The target is a HIT domain-containing protein.

Target sequence: MGEATLFERIVEGSLPSHPVARGQGWYAFLDVFPRRPGHTLVVPERGVPRLADLGPEERRLLMDGVAEAQRRLSAVFDTEDFLVLIHDGAGAGQEVPHVHVHVLPRTPGDGGHALPFLWPDSQGGRADDEELAAWSQDLVKA

Starting binder sequence: SREEEEKAKRIAQALELLKIWEAQMEAQGYKVNPTPEEQEKAGLKWVKPASIRMLEYLIALLESHQ

Structure prediction before any mutation:
């Protein structure tokens, strides 16, 4: 279809990377602009931009890669806590159109912020129960 | 010099990859080179455009394997 993504090129070895691990259907490598020491990207071998565009087996294998990356990071960075996130789509902040899971080791006092930083102007108040019920009803039927 | 030639080759490679990446993002409907006015309207005045961040990433990626 089109040109290989940057991460397809990294997976196949035509662009350099710093490996963490590789397994069936996935590759894990260090981000060269890390948010924290050990910031790892875990990618499927096939370059599709949306998590839902992967097949079920590909999604399972991707999560196996995430777990293996966590195990290796725990051994080196001496933590069992991680922020694991996906920017699913360019509108959600994806900057390479290829599914990639961010795995960031976390430690107390590391200066990282939780979810509210993504919406600093949001108050995060209690949701309206009638609105939640209506959304739930629509979502269950979708 | 040889070092200058190798650096020029890496920059040229980074620029070529940037063009490919820009086309892929634009095909997704995402603007990677907003004008300063567009950035200010989006509340991103202090954030480098995505294309600049990607160029920096590509240069770092290619240099780190010297």
């Amino acid at each position: 279809m089109g040109e290989a993504t940057l991460f397809e090129r990294i997976v196949e070895g035509s662009l350099p990377s710093h490996p963490v691990a590789r397994g069936q259907g996935w590759y894990a490598f260090l981000d060269v602009f890390p948010r924290r020491p050990g910031h790892t990207l875990v990618v499927p071998e096939r370059g599709v931009p949306r998590l839902a565009d992967l097949g079920p087996e590909e999604r399972r294998l991707l999560m196996d890669g995430v777990a293996e990356a966590q195990r290796r990071l725990s051994a080196v960075f001496d933590t069992e806590d991680f922020l694991v996130l996906i920017h699913d789509g360019a509108g959600a902040g994806q900057e390479v159109p290829h599914v990639h899971v961010h795995v960031l080791p976390r430690t107390p006092g590391d200066g990282g912020h939780a979810l509210p930083f993504l919406w600093p102007d949001s108050q995060g108040g209690r949701a309206d129960d009638e609105e939640l019920a209506a959304w739930s009803q629509d979502l269950v039927k979708a | 010099s040889r070092e200058e030639e190798e650096k020029a080759k890496r920059i040229a490679q980074a620029l070529e990859l940037l063009k490919i990446w820009e086309a892929q993002m634009e095909a997704q409907g995402y603007k990677v080179n907003p004008t300063p006015e567009e950035q200010e309207k989006a509340g991103l005045k202090w954030v480098k455009p995505a294309s600049i961040r990607m160029l920096e990433y590509l240069i770092a990626l290619l240099e780190s394997h010297q």

Every structure and every effect on binding described here is a computed prediction, not a measurement.

Would the Gln13Phe + Tyr57Gln + Leu58Phe variant outcompete the starting binder, the running best for now? No, it is predicted to lose badly. In the starting binder, Tyr57 rests against target Val32 and Leu58 against target Leu6, while Gln13 only grazes target Leu15. The variant has no reliable placement, so disruption of that hydrophobic fit is only an inference.

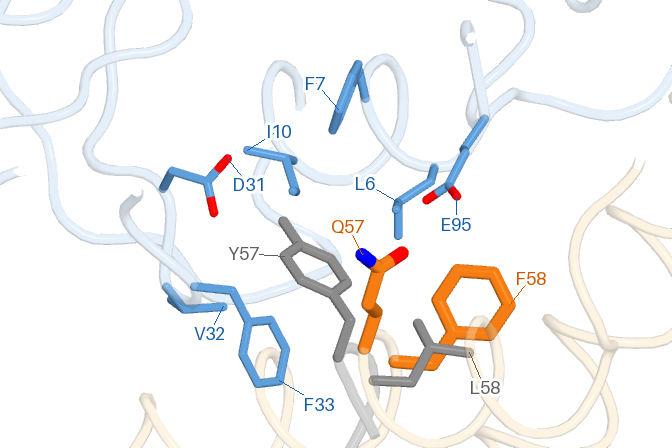
Tyr57Gln and Leu58Phe near target Leu6, Val32 and Phe33, with old side chains gray, new ones orange and target residues blue. Throughout, dashed lines are the polar contacts of just the one model drawn; the text counts only contacts that most of the models share.

Leu61Tyr + Leu62Ala + His65Ser: keep or toss? Toss; predicted binding worsens sharply. Binder Tyr61 reaches target Ile10, Leu15, Phe29 and Val32, but Ser65 retains only target Pro16, giving up Ser17 and His18. Position 62 stays marginal. Binder Leu17, Trp21 and Met54 all leave target Leu6, suggesting that the new contacts come at the expense of a central one.

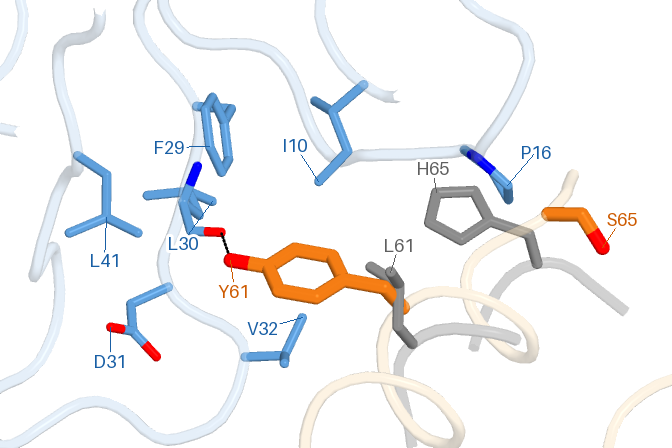
Leu61Tyr and His65Ser near target Ile10, Pro16, Phe29 and Val32.

Would Trp21Arg + Leu58Trp + Leu61Tyr leave the binder binding any differently from the running best? Yes, far more weakly, by prediction. Binder Trp21 and Leu58 share target Leu6, Trp21 hydrogen-bonds to the target's Glu95 backbone, and Leu61 meets target Pro16. No dependable complex emerges; a charge and bulky rings may suit this nonpolar surface poorly.

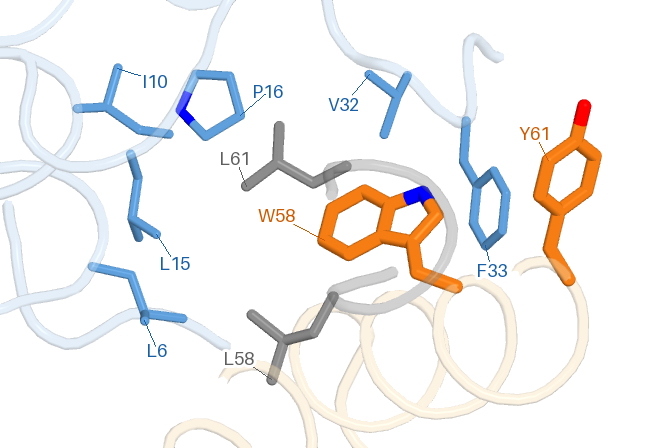
Leu58Trp and Leu61Tyr, laid onto the earlier design's pose, near target Leu6, Ile10 and Pro16.

Is the Leu17Phe + Met25Arg + Glu56Val variant going to bind worse? Yes, it is expected to bind much worse. Binder Phe17 keeps target Leu6 and Leu15 and adds Arg9, while Val56 still meets target Phe33. Binder Arg25 trades methionine's contact with target Pro97 for a hydrogen bond to the Gln94 backbone. So little is lost that the contacts hardly explain the drop.

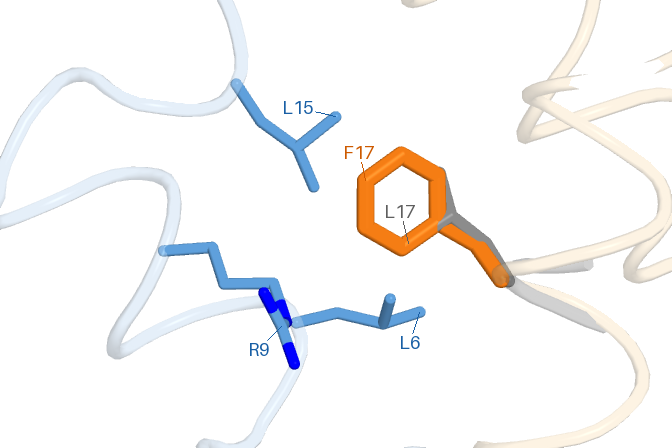
Leu17Phe beside target Leu6, Arg9 and Leu15.

Would Met25Ser + Tyr30Phe + Glu56Trp outcompete the running best? No, it is predicted to lose. Binder Phe30 preserves the contact with target Ala90, but the short Ser25 scarcely reaches target Glu95 and Pro97, and Trp56 only brushes target Phe33. Thinner packing at those sites is a plausible cause.

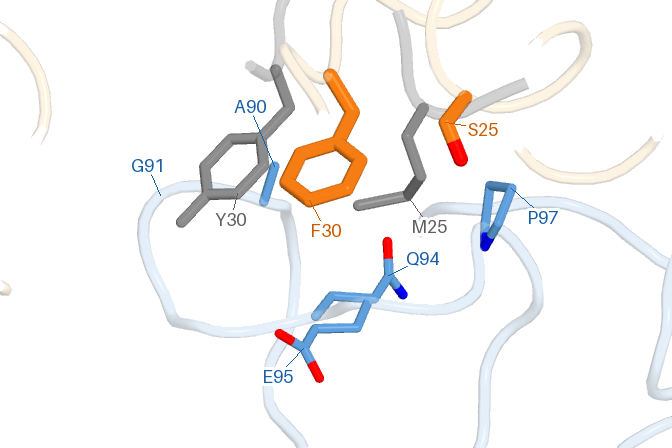
Tyr30Phe and Met25Ser near target Ala90, Glu95 and Pro97.

Leu17Arg + Leu58Val + Leu61Gln: keep or toss? Toss; computed binding falls steeply. The binder's original leucines cover target Leu6, Leu15 and Pro16. The variant cannot be placed with confidence, but making these side chains charged, shorter and polar, respectively, probably strips away hydrophobic contact.

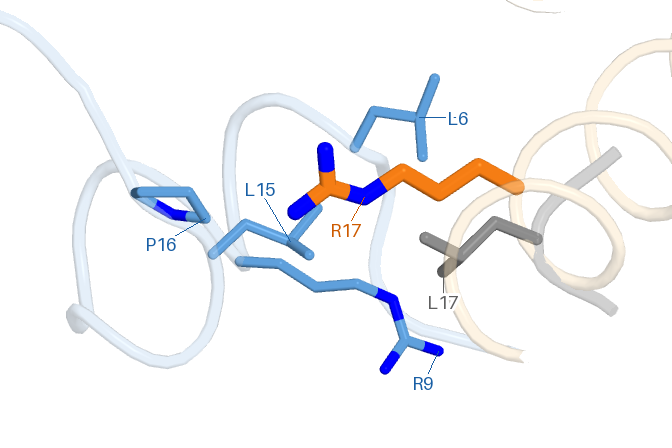
Leu17Arg, laid onto the earlier design's pose, near target Leu6, Arg9 and Leu15.

Would Gln24Tyr + Lys41Glu + Ser64Ala change how the binder binds? Yes, it is predicted to bind far more weakly. Binder Tyr24 lies against target Met1 and Pro97, abandoning glutamine's hydrogen bonds to the Glu3 and Ala4 backbone. Binder Ala64 cannot hydrogen-bond to target His18, and position 41 has no lasting contact either way. Binder Met25 also leaves target Glu95 and Pro97, so tyrosine may be displacing a useful neighbor.

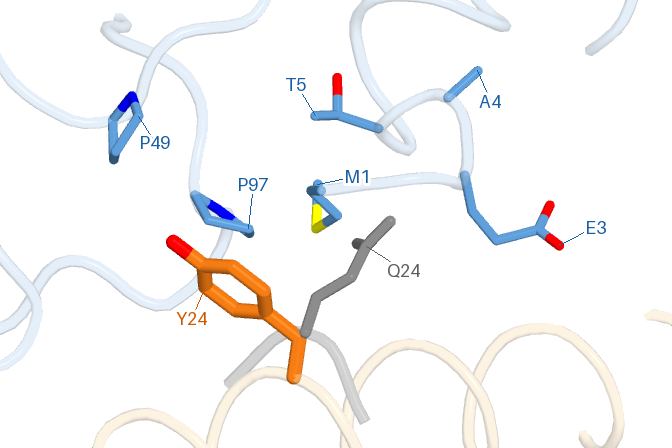
Gln24Tyr near target Met1, Glu3, Ala4 and Pro97.

Is Tyr30Phe + Leu58Ile + Ser64Thr going to bind worse? No, predicted binding is better, and this becomes the running best. Binder Phe30 and Ile58 keep target Ala90 and Leu6, respectively. Binder Thr64 exchanges serine's hydrogen bond for packing against target Pro16 and His18, perhaps helped by its extra methyl group. Elsewhere, binder Gln28 gains target Pro49, while Trp21 leaves target Leu6 and His65 loosens its hold. No single replacement can claim the credit.

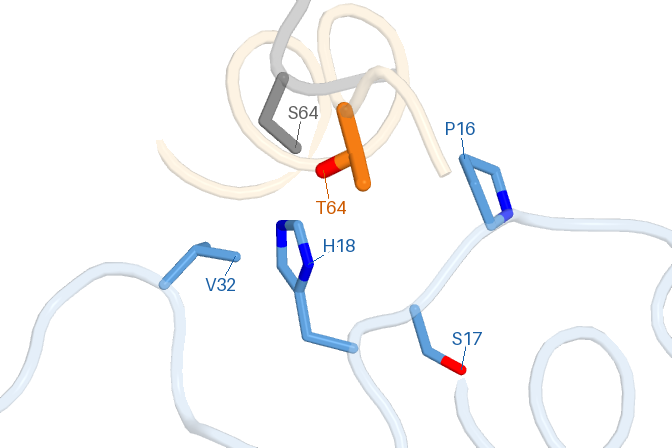
Ser64Thr beside target Pro16, Ser17 and His18.

Would Ile20Lys + Trp21Tyr + Leu61Ile outcompete the running best? No, it is expected to lose heavily. Binder Lys20 forms a salt bridge with target Glu3 but sits near the like-charged target Arg9. Binder Tyr21 loses the hydrogen bond to the target's Glu95 backbone. Binder Leu61, which in the running best meets target Ile10 and Val32, shifts to Leu15 and Pro16 as isoleucine. The salt bridge apparently cannot offset these changes.

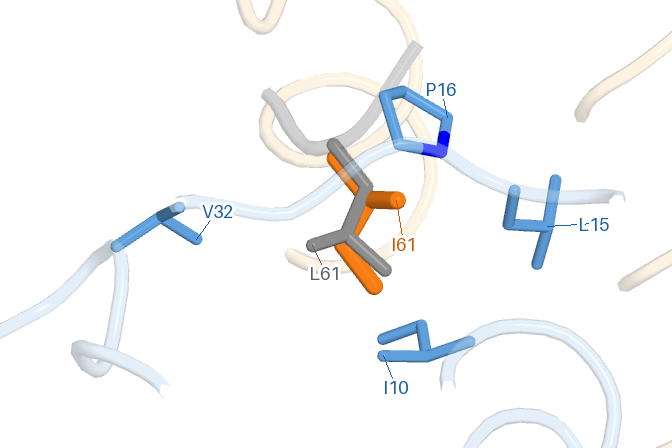
Leu61Ile among target Ile10, Leu15, Pro16 and Val32.

Arg53Met + Tyr57Lys + Leu61Lys: keep or toss? Toss; modelled binding is far worse. Methionine cannot reproduce binder Arg53's salt bridge with target Glu95, and the lysines bring charge to the nonpolar patch of target Phe7, Ile10, Val32 and Phe33. Both are plausible costs, though the variant's position on the target is unresolved.

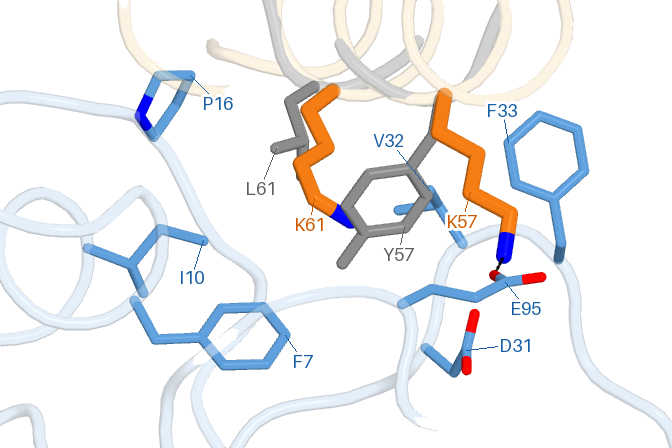
Tyr57Lys and Leu61Lys near target Phe7, Ile10, Val32 and Phe33.

Would Phe30His + Ala50Phe + Ile58Leu bind any differently from the running best? Yes, more weakly, according to the prediction. Binder Phe50 reaches target Glu95, which alanine only skimmed, but His30 and Leu58 make just glancing contact with target Ala90 and Leu6. Binder Leu17 also leaves target Leu6, although Trp21 returns to it. The looser packing may outweigh the gains.

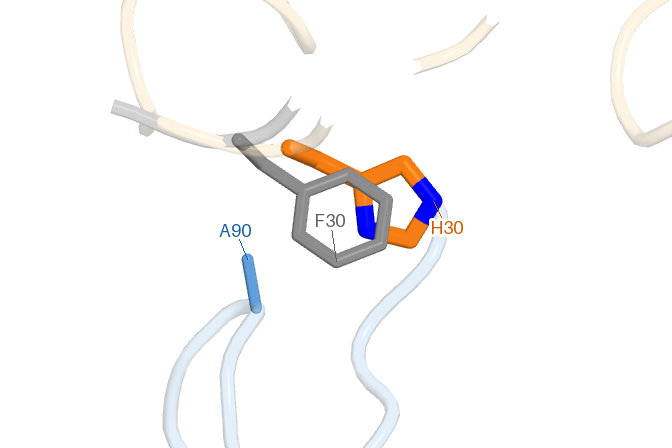
Phe30His beside target Ala90.

Is Ala50Met + Met54Gln + Thr64Ala going to bind worse? Yes, much worse, as modelled. Binder Met54 spans target Leu6 and Glu95, and Thr64 leans on target Pro16 and His18. Glutamine is more polar and alanine smaller, which could weaken both sites. Without a trustworthy bound structure, the part played by binder Met50 is unknown.

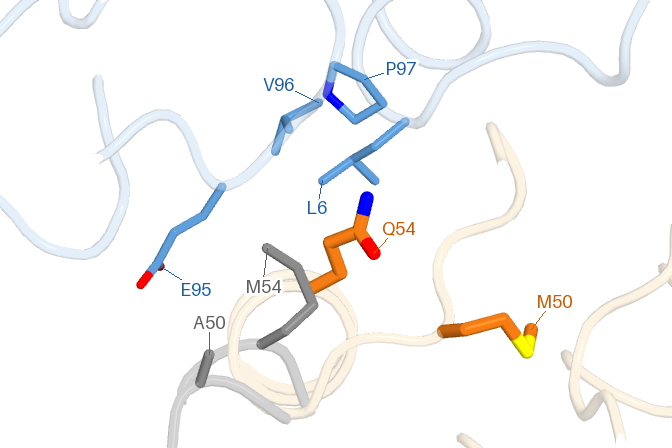
Met54Gln and Ala50Met near target Leu6, Glu95 and Pro97.

Would Ile20Asn + Arg53Lys + Ile58Met outcompete the running best? No, it is predicted to fall far behind. Binder Asn20 still meets target Glu3. Binder Lys53 keeps the salt bridge with target Glu95 but comes close to another positive residue. Binder Met58 has little hold on target Leu6, and Tyr57 moves from target Phe7 to Leu6. Repulsion and rearranged packing may both contribute.

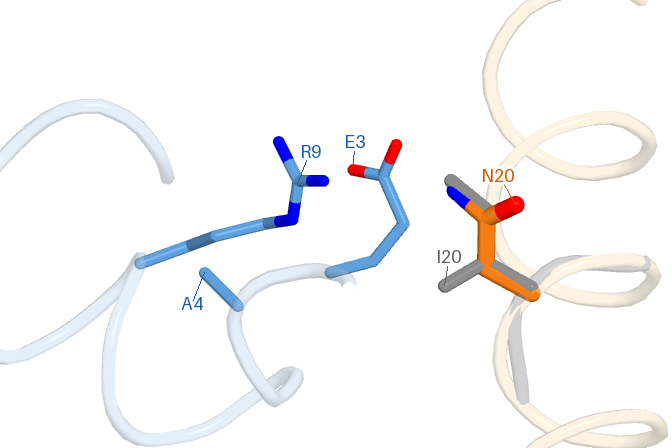
Ile20Asn near target Glu3, Ala4 and Arg9.

Asn33His + Trp46Ser + Ala50Leu: keep or toss? Keep; predicted binding improves, making this the running best. Binder Leu50 settles against target Glu95, whose side chain offers a nonpolar stretch as well as a charge. Binder positions 33 and 46 have no persistent target contact before or after. Leucine is thus the likeliest contributor, though indirect effects from the others remain possible.

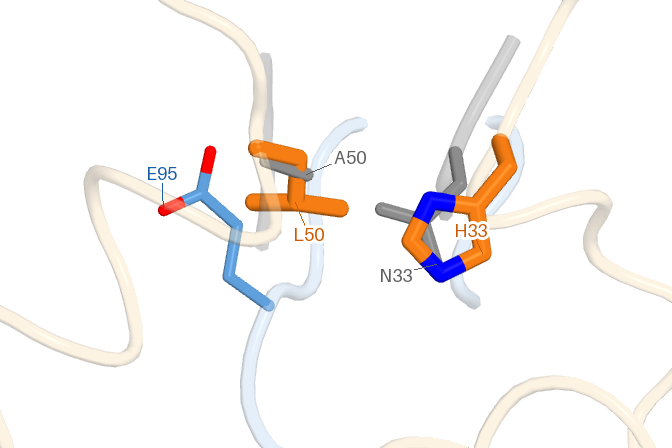
Ala50Leu and Asn33His, shown with target Glu95.

Would Val47Ser + Ile52Glu + Thr64Ile bind any differently from the running best? Yes, more strongly, by prediction, and it becomes the running best. Binder Ile64 touches target Pro16, Ser17 and His18, just as threonine does in the preceding design, while positions 47 and 52 stay clear of the target. The contacts alone do not explain the gain. Isoleucine may cover the target's rings better, and polar residues may suit the other sites.

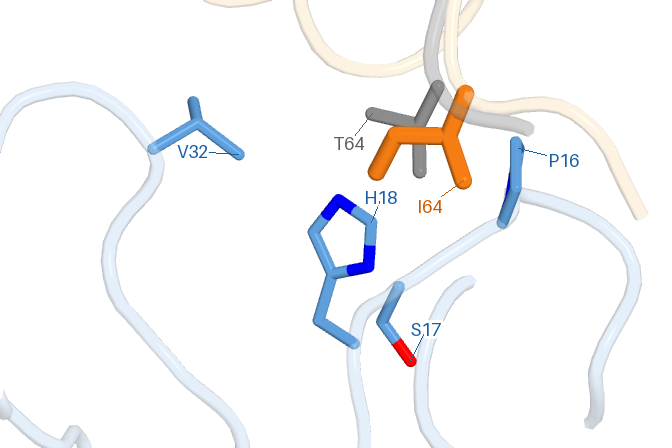
Thr64Ile beside target Pro16, Ser17 and His18.

Is Leu17Ala + Ala60Leu + Ile64Asn going to bind worse? Yes, predicted binding is far worse. Binder Ala17 loses target Leu6 and Leu15 and hardly reaches Arg9, while Asn64 only skims the target loop that isoleucine covers. Binder Leu60 meets target Val32 and Phe33, as alanine already does. Lost nonpolar coverage at positions 17 and 64 is the likely cost.

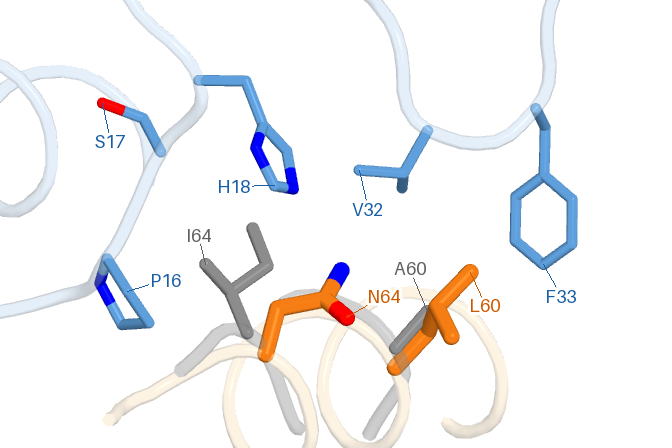
Ile64Asn and Ala60Leu near target Pro16, His18, Val32 and Phe33.

Would Gln24Arg + Glu56Arg + Leu61Phe outcompete the running best? No, it is expected to lose by a wide margin. Binder Gln24 hydrogen-bonds to the target's Glu3 and Ala4 backbone, Leu61 fits against target Ile10 and Val32, and Glu56 is peripheral. The variant finds no convincing placement; larger side chains at 24 and 61 may simply not fit.

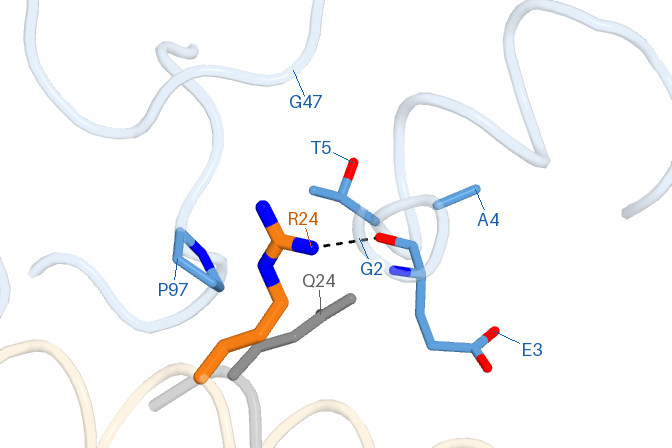
Gln24Arg near target Glu3, Ala4 and Thr5.

Gln13Phe + Met25Lys + Ile64His: keep or toss? Toss; computed binding worsens. Binder Phe13 gains firmer contact with target Leu15. Binder Lys25 keeps target Pro97 and hydrogen-bonds to the Gln94 backbone, but leaves Glu95. Binder His64 retains only target His18, and Gln28 trades target Pro49 for a hydrogen bond to Gln94. The new bonds seem not to repay the lost packing.

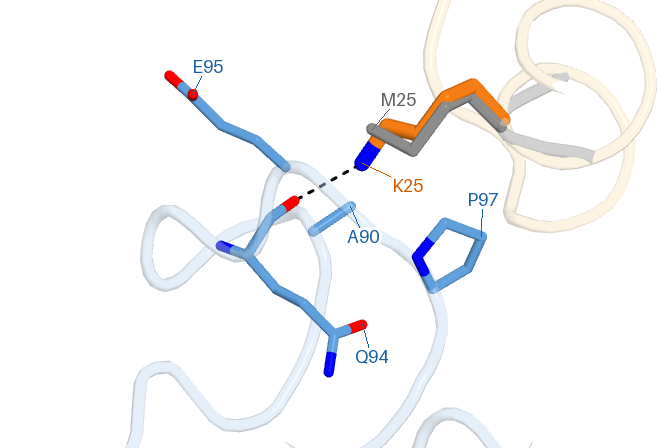
Met25Lys near target Gln94, Glu95 and Pro97.

The best design overall carries Tyr30Phe + Asn33His + Trp46Ser + Val47Ser + Ala50Leu + Ile52Glu + Leu58Ile + Ser64Ile. It has a confidently modelled interface and is predicted to bind far better than the starting binder.

Final binder sequence: SREEEEKAKRIAQALELLKIWEAQMEAQGFKVHPTPEEQEKAGLKSSKPLSERMLEYIIALLEIHQ

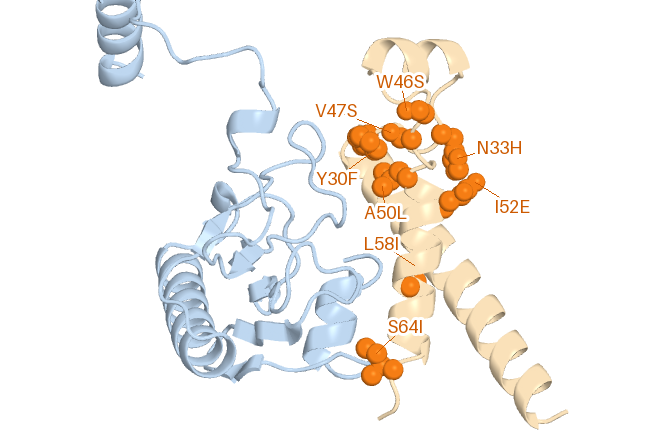
The whole final complex, with the target pale blue, the binder pale orange and side chains that differ from the start as orange spheres.

For this target, the predictions favor a closely fitted hydrophobic surface built from the binder's first and third helices. Binder Leu17 and Ile58 cover target Leu6, while Tyr57, Ala60 and Leu61 cover the patch formed by target Phe7, Ile10, Val32 and Phe33. Binder Met25, Leu50 and Met54 supply medium-sized nonpolar side chains around target Glu95. At the edges, the predictions favor phenylalanine at binder position 30 against target Ala90, and a branched nonpolar residue at 64 against target Pro16, Ser17 and His18. The polar contacts to preserve are binder Arg53's salt bridge with target Glu95, Trp21's hydrogen bond to that residue's backbone, and Gln24's hydrogen bonds to the target's Glu3 and Ala4 backbone.

The predictions disfavor charge on the hydrophobic patch, aromatic bulk at binder positions 58 and 61, and trading Met25's packing for a hydrogen bond. Every variant that replaces binder Leu17, Trp21, Gln24, Met25 or Leu61 is predicted to bind worse. Because replacements always come in groups, these preferences are inferences from combinations, not isolated effects.